Biochemist: The target is Enhancer of rudimentary homolog: MSHTILLVQPTKRPEGRTYADYESVNECMEGVCKMYEEHLKRMNPNSPSITYDISQLFDFVDDLADLSCLVYRADTQTYQPYNKDWIKEKIYVLLRRQAQQAGK

The starting binder is a nanobody: EVQLVESGGGLVQAGGSLRLSCAASGRLSRFSEVGWFRQAPGKERTFVARIDWYLGETYYADSVKGRFTISRDNAKNTVYLQMNSLKPEDTAIYYCAAEKYIIGAPNLDYWGQGTQVTVSS

Predicted starting complex, target first:
Amino acid sequence: MSHTILLVQPTKRPEGRTYADYESVNECMEGVCKMYEEHLKRMNPNSPSITYDISQLFDFVDDLADLSCLVYRADTQTYQPYNKDWIKEKIYVLLRRQAQQAGK
Amino acid sequence: EVQLVESGGGLVQAGGSLRLSCAASGRLSRFSEVGWFRQAPGKERTFVARIDWYLGETYYADSVKGRFTISRDNAKNTVYLQMNSLKPEDTAIYYCAAEKYIIGAPNLDYWGQGTQVTVSS
Repeated sequence: MSHTILLVQPTKRPEGRTYADYESVNECMEGVCKMYEEHLKRMNPNSPSITYDISQLFDFVDDLADLSCLVYRADTQTYQPYNKDWIKEKIYVLLRRQAQQAGK
Repeated sequence: EVQLVESGGGLVQAGGSLRLSCAASGRLSRFSEVGWFRQAPGKERTFVARIDWYLGETYYADSVKGRFTISRDNAKNTVYLQMNSLKPEDTAIYYCAAEKYIIGAPNLDYWGQGTQVTVSS
């Protein structure tokens, strides 16, 4: 369990920078997915449910000007920075694991 | 829609080698697991090998470890199964299969038509 700070820059304009914090890496990755899901809700407000594949999520992440996170390391009492590619890999692993646990 | 087409099967003597190819069309190329299953006459289909397309991680059934190698070619949208040191018990129809992860709905599974591999003693 590692406190995780997500850093988001949606466009090239720095005034749009924001952050969110989470109690774990997995909750942070779920937070990124939720960010995309809120985007889909805005684009499709009349849809009764949200469905997507990982490629759609990753295209959305790639379109962000920047995405990174800071993961707390209890052994050093410091935060380790991770970039967009690391975040995408962690999201992929999380979603694959969830699909396997659901019995496929 | 994704279509999978296998090729490279045939007749080979024990100890020989074959390379199977699975060409994929459509949306498979980024975020799917692609693999090989086989079915011997009168038996159930069993797992052989798979590769995670995004991460490149590979997995093998114990019966083929060290003899078979799965790989991919991103430019050709193709997955390969290199089969070395073939044994008569490797005789089967080999199927390419892919699984595409969908959030909010069941995953999509795709299967090829199969290619026959026959290993003579």

Where do they meet, numbering sequentially along each chain?

Structural biologist: The site includes the target's hydrophobic Ile54, Phe58, Tyr92 and Leu95, the charged Asp53, Asp59, Glu89 and Arg96, and its terminal Lys104. The nanobody approaches with all three CDR loops. Every structure and outcome here is a computed prediction, plausible but unconfirmed by measurement.

Biochemist: Each round is compared with the best design so far, the reference. What does the binder swap Tyr54Gly do?

Structural biologist: Predicted affinity is far lower. This CDR2 tyrosine lies against the target's Phe58, Glu89 and Tyr92, and with glycine there is no reliable pose. The ring probably anchors the loop.

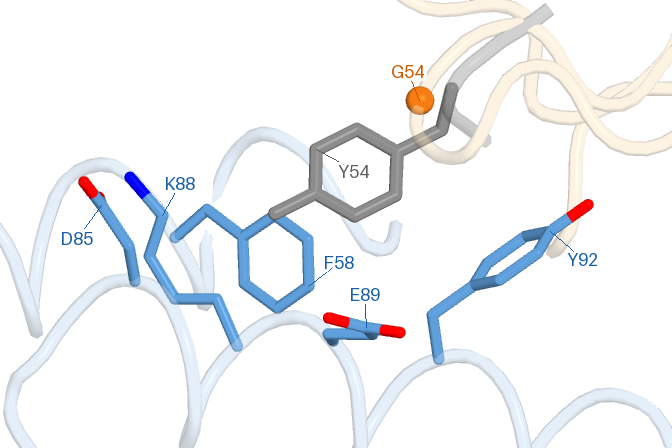
Tyr54Gly near target Phe58, Glu89 and Tyr92, with the old side chain gray, the new orange and target residues blue. Dashes in these pictures mark polar contacts in a single prediction; the discussion ignores those that don't recur across predictions.

Biochemist: What about Phe31Thr + Tyr101Phe?

Structural biologist: The pair outperforms the start in silico by a wide margin and becomes the reference. In CDR1, Thr31 reaches the target's Ile54, Phe58 and Tyr92, where Phe31 had no stable contact. In CDR3, Phe101 keeps the tyrosine's contacts with target Ile54, Arg96 and Ala99, adds Tyr92 and Leu95, and forms a backbone hydrogen bond with Ile54. Shedding a hydroxyl may suit that greasy patch, though neither swap is isolated.

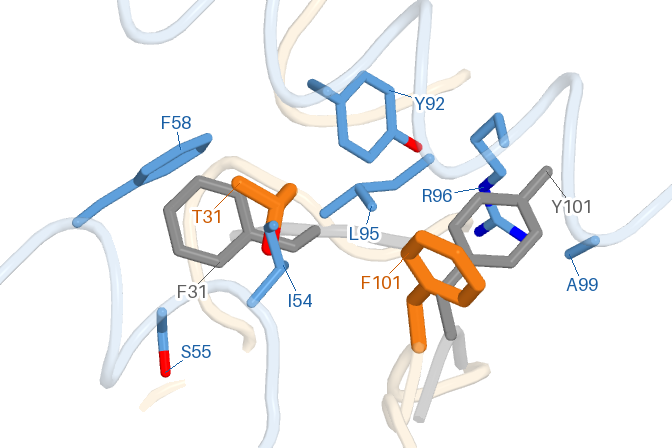
Phe31Thr + Tyr101Phe with target Ile54, Phe58, Tyr92 and Leu95.

Biochemist: And Ser29Gly + Arg30Leu, both in CDR1?

Structural biologist: The modelled interaction gets much weaker. Ser29 only grazed the target, but Arg30 formed a salt bridge with its Asp59, despite the like charge of its Lys88 nearby. Leu30 trades that for packing against target Phe58, and the binder's Phe101 loses its backbone bond.

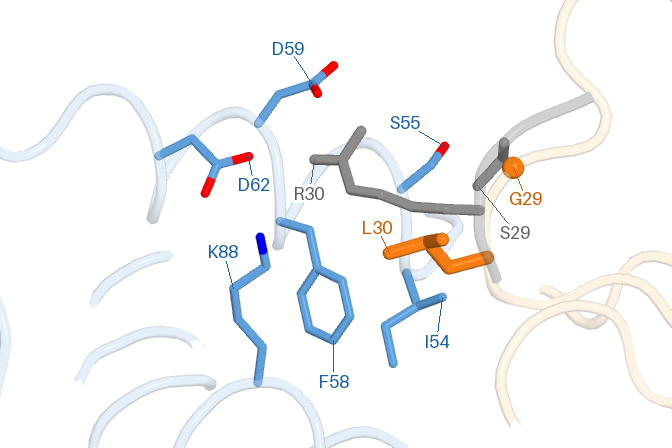
Ser29Gly + Arg30Leu near target Phe58, Asp59 and Lys88.

Biochemist: How does Arg30Ile fare alone?

Structural biologist: It is far inferior by the score. Ile30 rests on the target's Ser55 and Phe58, but the Asp59 salt bridge goes, as do backbone bonds from the binder's Phe101 and Ile102. In this background, the new packing apparently cannot cover those losses.

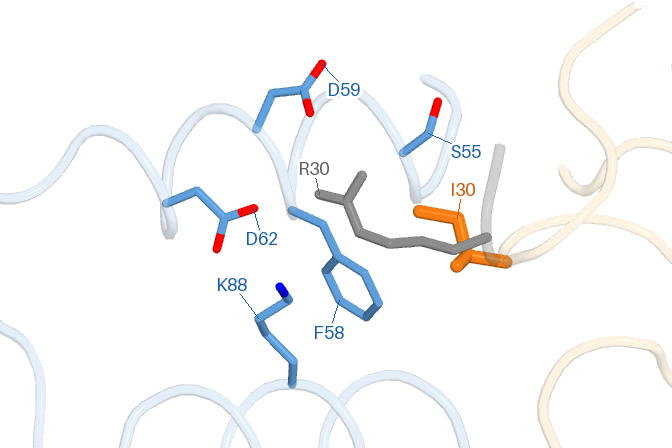
Arg30Ile beside target Ser55, Phe58 and Asp59.

Biochemist: What happens in CDR3 with Ile102Leu + Gly104Trp?

Structural biologist: They are expected to hurt. Leu102 still touches the target's Asp53 but loses the backbone bond to its Lys104. Trp104 reaches target Thr51 and hydrogen bonds to Glu37, yet the binder's Phe101 and Ile103 both lose interactions with target Ile54. The loop may be shifting to accommodate the pair.

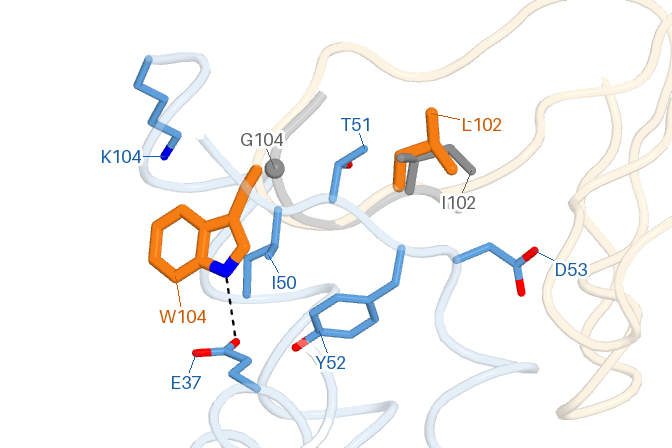
Ile102Leu + Gly104Trp with target Glu37, Thr51, Asp53 and Lys104.

Biochemist: And Phe101Trp + Pro106Ile?

Structural biologist: That design underperforms in silico. Trp101 keeps most of the phenylalanine's neighbours but loses target Leu95 and the backbone bond to Ile54, so the larger ring may fit less well. Ile106 gives up proline's faint contact with target Lys104, and could share the blame.

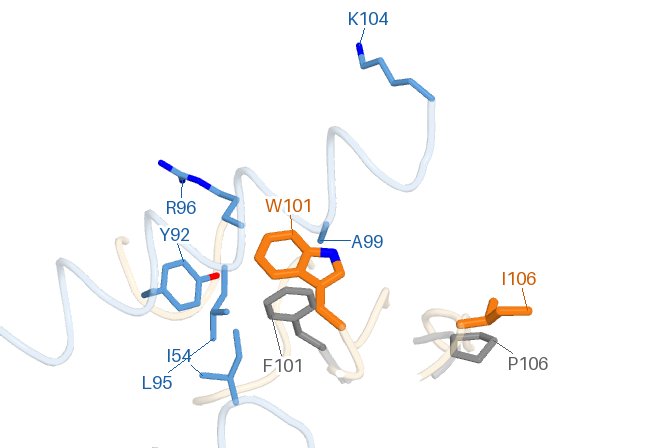
Phe101Trp + Pro106Ile with target Ile54, Leu95, Arg96 and Lys104.

Biochemist: What comes of Arg30Ile + Trp53Ile?

Structural biologist: Predicted affinity is higher, and both swaps carry forward. Ile30 gives up the bridge to target Asp59 and just brushes Ser55, while CDR2 position 53 has no lasting contact with either side chain. Elsewhere, the binder's Ser32 gains a hydrogen bond to target Arg96, and its Tyr54 moves from target Lys88 and Glu89 toward Ile54. Since Arg30Ile alone did badly on the same reference, Trp53Ile makes the difference here, perhaps by letting the loops settle differently.

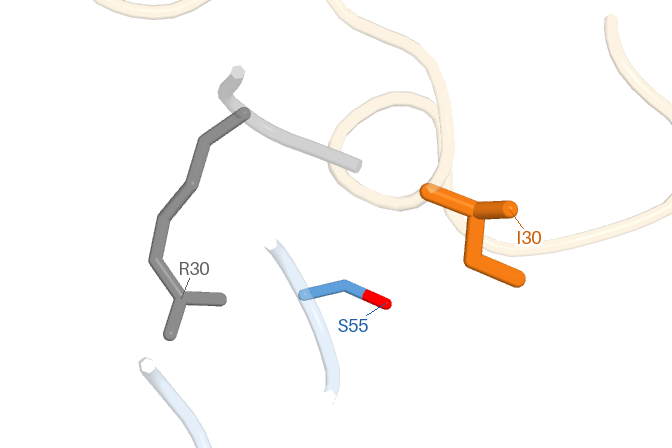
Arg30Ile near target Ser55, with the old binder overlaid on the new pose.

Biochemist: How about Tyr54His + Leu55Gln in CDR2?

Structural biologist: The modelled interaction weakens sharply. Tyr54 covered the target's Ile54, Phe58 and Tyr92, and Leu55 its Tyr92 and Val93. Each replacement keeps only Tyr92, which suggests these more polar side chains cover the hydrophobic surface poorly.

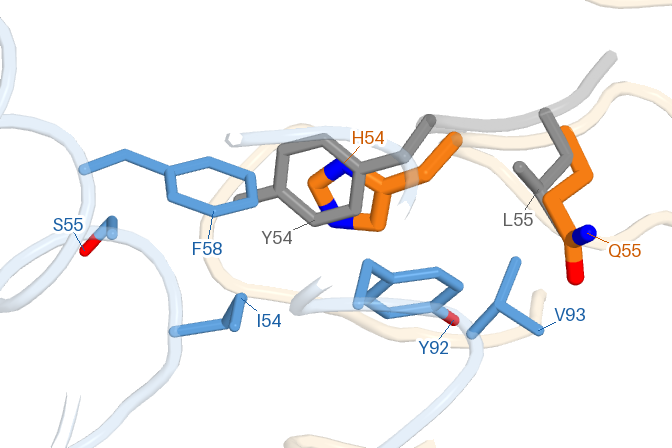
Tyr54His + Leu55Gln with target Ile54, Phe58, Tyr92 and Val93.

Biochemist: What does Ser32Ala do?

Structural biologist: It is expected to hurt considerably. This CDR1 serine sits against the target's Tyr92 and hydrogen bonds to its Arg96, and alanine does neither. The binder's Glu99 also loses its salt bridge to Arg96, and Phe101 its backbone bond, so the cost may come from a wider rearrangement.

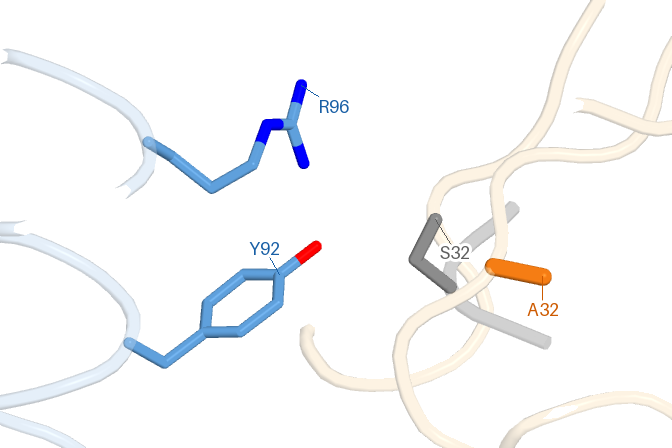
Ser32Ala beside target Tyr92 and Arg96.

Biochemist: And Thr31Phe, restoring the original residue?

Structural biologist: It is superior by the score and becomes the reference. By now Thr31 has no persistent target contact, nor does Phe31, and the binder's Lys100 loses a salt bridge to target Asp53, so the contacts don't explain the gain. It hints that Tyr101Phe drove the earlier improvement, although the background has changed.

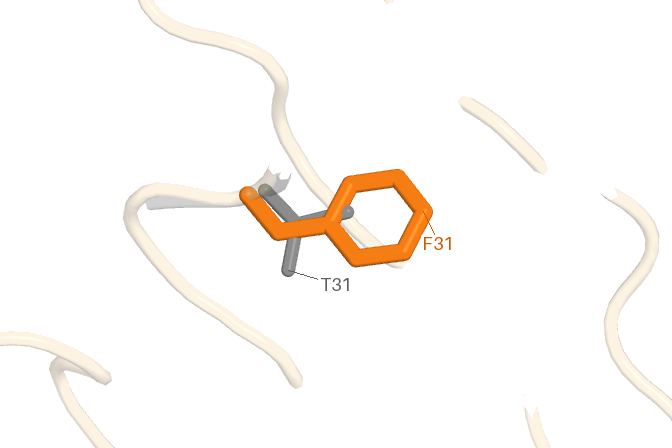
Thr31Phe, with no target residue close enough to draw.

Biochemist: What about Ser29Leu + Leu55His?

Structural biologist: Predicted affinity drops a long way. Binder position 29 remains at the fringe. His55 gains a hydrogen bond to the target's Glu89 but loses Val93, while the binder's Ser32 lets go of target Tyr92 and Arg96. The polar bond seems a poor trade for leucine's fit, though Leu29 may contribute.

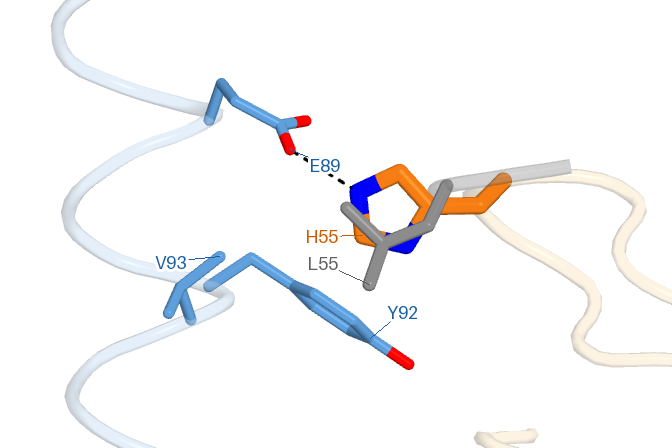
Leu55His with target Glu89, Tyr92 and Val93.

Biochemist: And Gly104Asn?

Structural biologist: The modelled interaction is essentially unchanged, so the reference stays. Glycine skims the target's Ile50 and Thr51, and asparagine adds a hydrogen bond to the Ile50 backbone. At the interface's edge, that bond may be worth little more than the bonds to water it replaces.

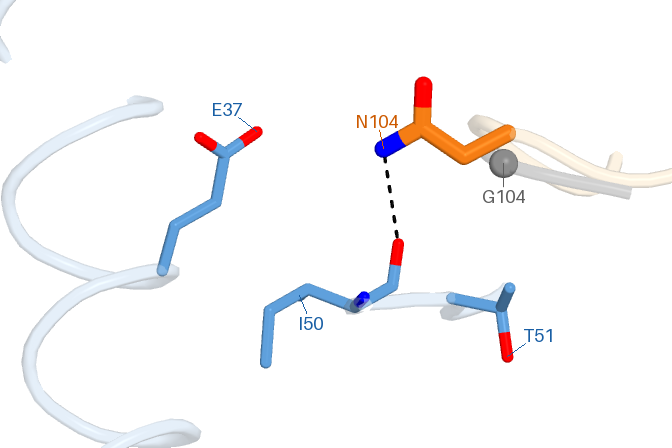
Gly104Asn near target Glu37, Ile50 and Thr51.

Biochemist: How does Tyr54Thr + Asn107Glu come out?

Structural biologist: It underperforms badly in silico. The shorter Thr54 keeps target Phe58 and Tyr92 but misses Ile54. In CDR3, Asn107 hydrogen bonded to target Lys104, whereas Glu107 makes no lasting contact despite its complementary charge. The binder's Ile102 and Ala105 lose their backbone bonds to that lysine too. Either swap could be responsible.

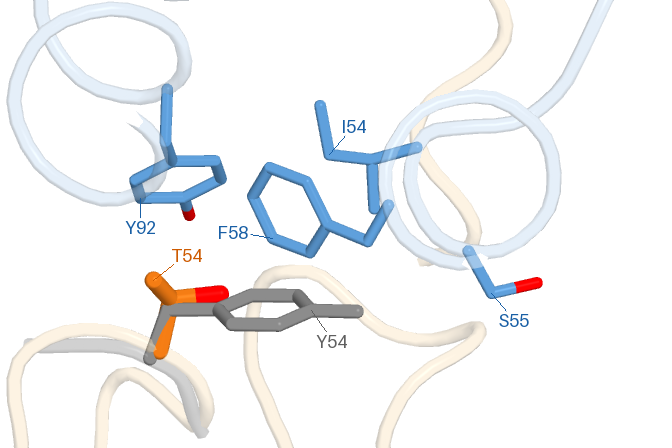
Tyr54Thr with target Ile54, Phe58 and Tyr92.

Biochemist: What of Gly104Ala + Asn107Thr?

Structural biologist: The pair is markedly inferior by the score. Like glycine, Ala104 hardly meets the target's Ile50 and Thr51, while Thr107 loses the hydrogen bond to its Lys104. With asparagine tolerated at binder position 104, I suspect the loss of Asn107, but the alanine is not tested alone.

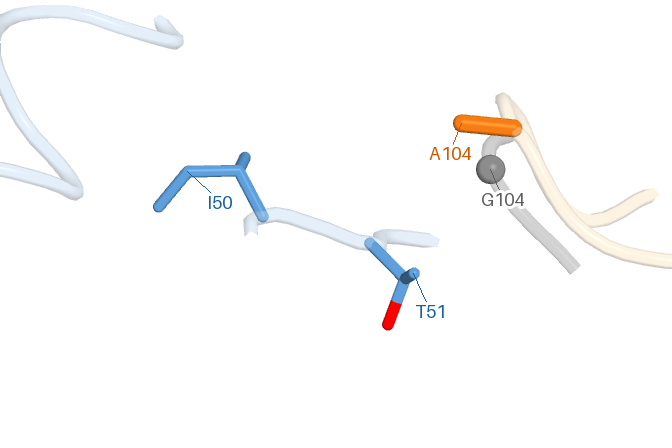
Gly104Ala near target Ile50 and Thr51.

Biochemist: And Arg27Asp + Tyr54Arg?

Structural biologist: Predicted affinity is much lower. In this reference, Arg27 of CDR1 forms a salt bridge with the target's Asp59, and reversing its charge removes that. Arg54 still reaches target Ile54, Phe58 and Tyr92, but a flexible, charged chain may be a poor substitute for a ring there. The two effects can't be separated.

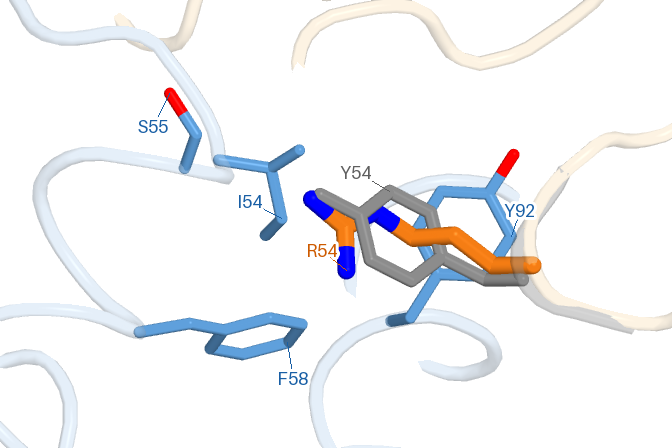
Tyr54Arg with target Ile54, Phe58 and Tyr92.

Biochemist: What happens with Ile30Arg + Ser32Ala?

Structural biologist: It performs about the same in silico, and the reference stands. Arg30 only grazes the target's Asp53 and Ser55, without regaining Asp59. Ala32 loses the bond to target Arg96 but stays against Tyr92, which the binder's Phe101 now touches too. Ser32Ala was costly earlier, so its effect seems to depend on its neighbours, here Arg30 and Phe31.

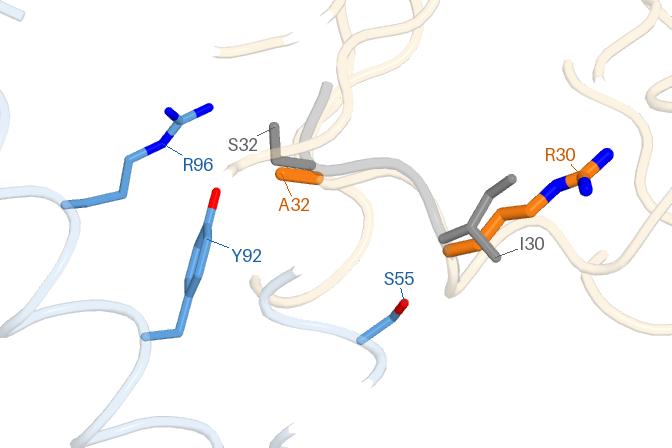
Ile30Arg + Ser32Ala with target Ser55, Tyr92 and Arg96.

Biochemist: And Ser29Gly + Tyr54Glu?

Structural biologist: The modelled interaction becomes far weaker. Gly29, like serine, makes only glancing contact. Glu54 keeps the target's Phe58 and Tyr92 but loses its Ile54. A carboxylate on hydrophobic surface near target Glu89 is the likelier culprit, though glycine could also loosen CDR1.

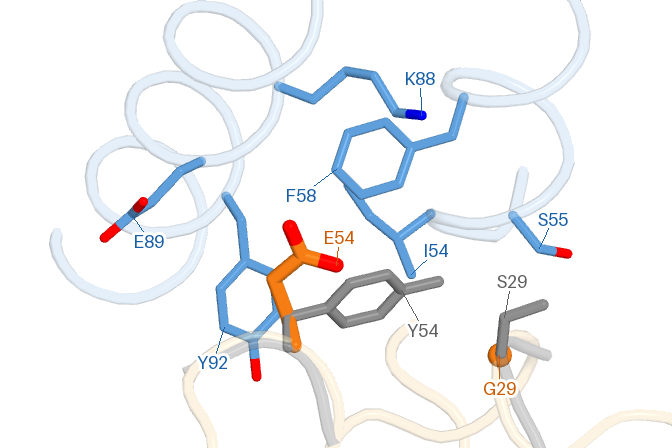
Ser29Gly + Tyr54Glu with target Ile54, Phe58, Glu89 and Tyr92.

Biochemist: Which design comes out best overall?

Structural biologist: The reference set by Thr31Phe: EVQLVESGGGLVQAGGSLRLSCAASGRLSIFSEVGWFRQAPGKERTFVARIDIYLGETYYADSVKGRFTISRDNAKNTVYLQMNSLKPEDTAIYYCAAEKFIIGAPNLDYWGQGTQVTVSS

It differs from the start by Arg30Ile + Trp53Ile + Tyr101Phe. Its predicted affinity is far higher, and its interface is modelled with confidence.

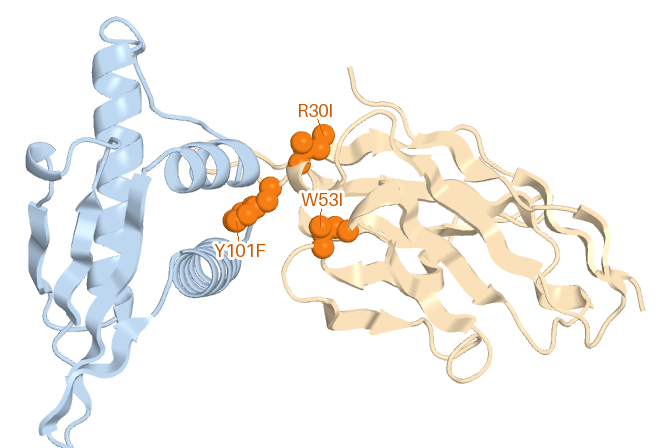
The final complex, target pale blue and binder pale orange, with side chains that differ from the start as orange spheres.

Biochemist: So what does this target want from a binder?

Structural biologist: The predictions favor covering its hydrophobic surface with two rings. The binder's Tyr54 lies on target Ile54, Phe58 and Tyr92, and its Phe101 on target Ile54, Leu95, Arg96 and Ala99. Beside Tyr54, the aliphatic Leu55 covers target Tyr92 and Val93. CDR3 should keep its main chain paired with the target, Phe101 to Ile54 and Ile103 to Tyr52. Every design that loses the Phe101 bond fares worse.

Around that core, they favor polar partners: the binder's Arg27 for target Asp59, its Glu99 and, depending on context, Ser32 for target Arg96, and its Asn107 amide for target Lys104. Binder positions 30, 31 and 53 do best as isoleucine, phenylalanine and isoleucine, with little direct contact, so they need judging together.

On the binder, they argue against small, polar or charged replacements for Tyr54, polar residues at 55, tryptophan at 101 or 104, and disturbing Arg27 or Asn107, though most of that evidence comes from paired swaps. An extra hydrogen bond at the rim is not expected to help by itself.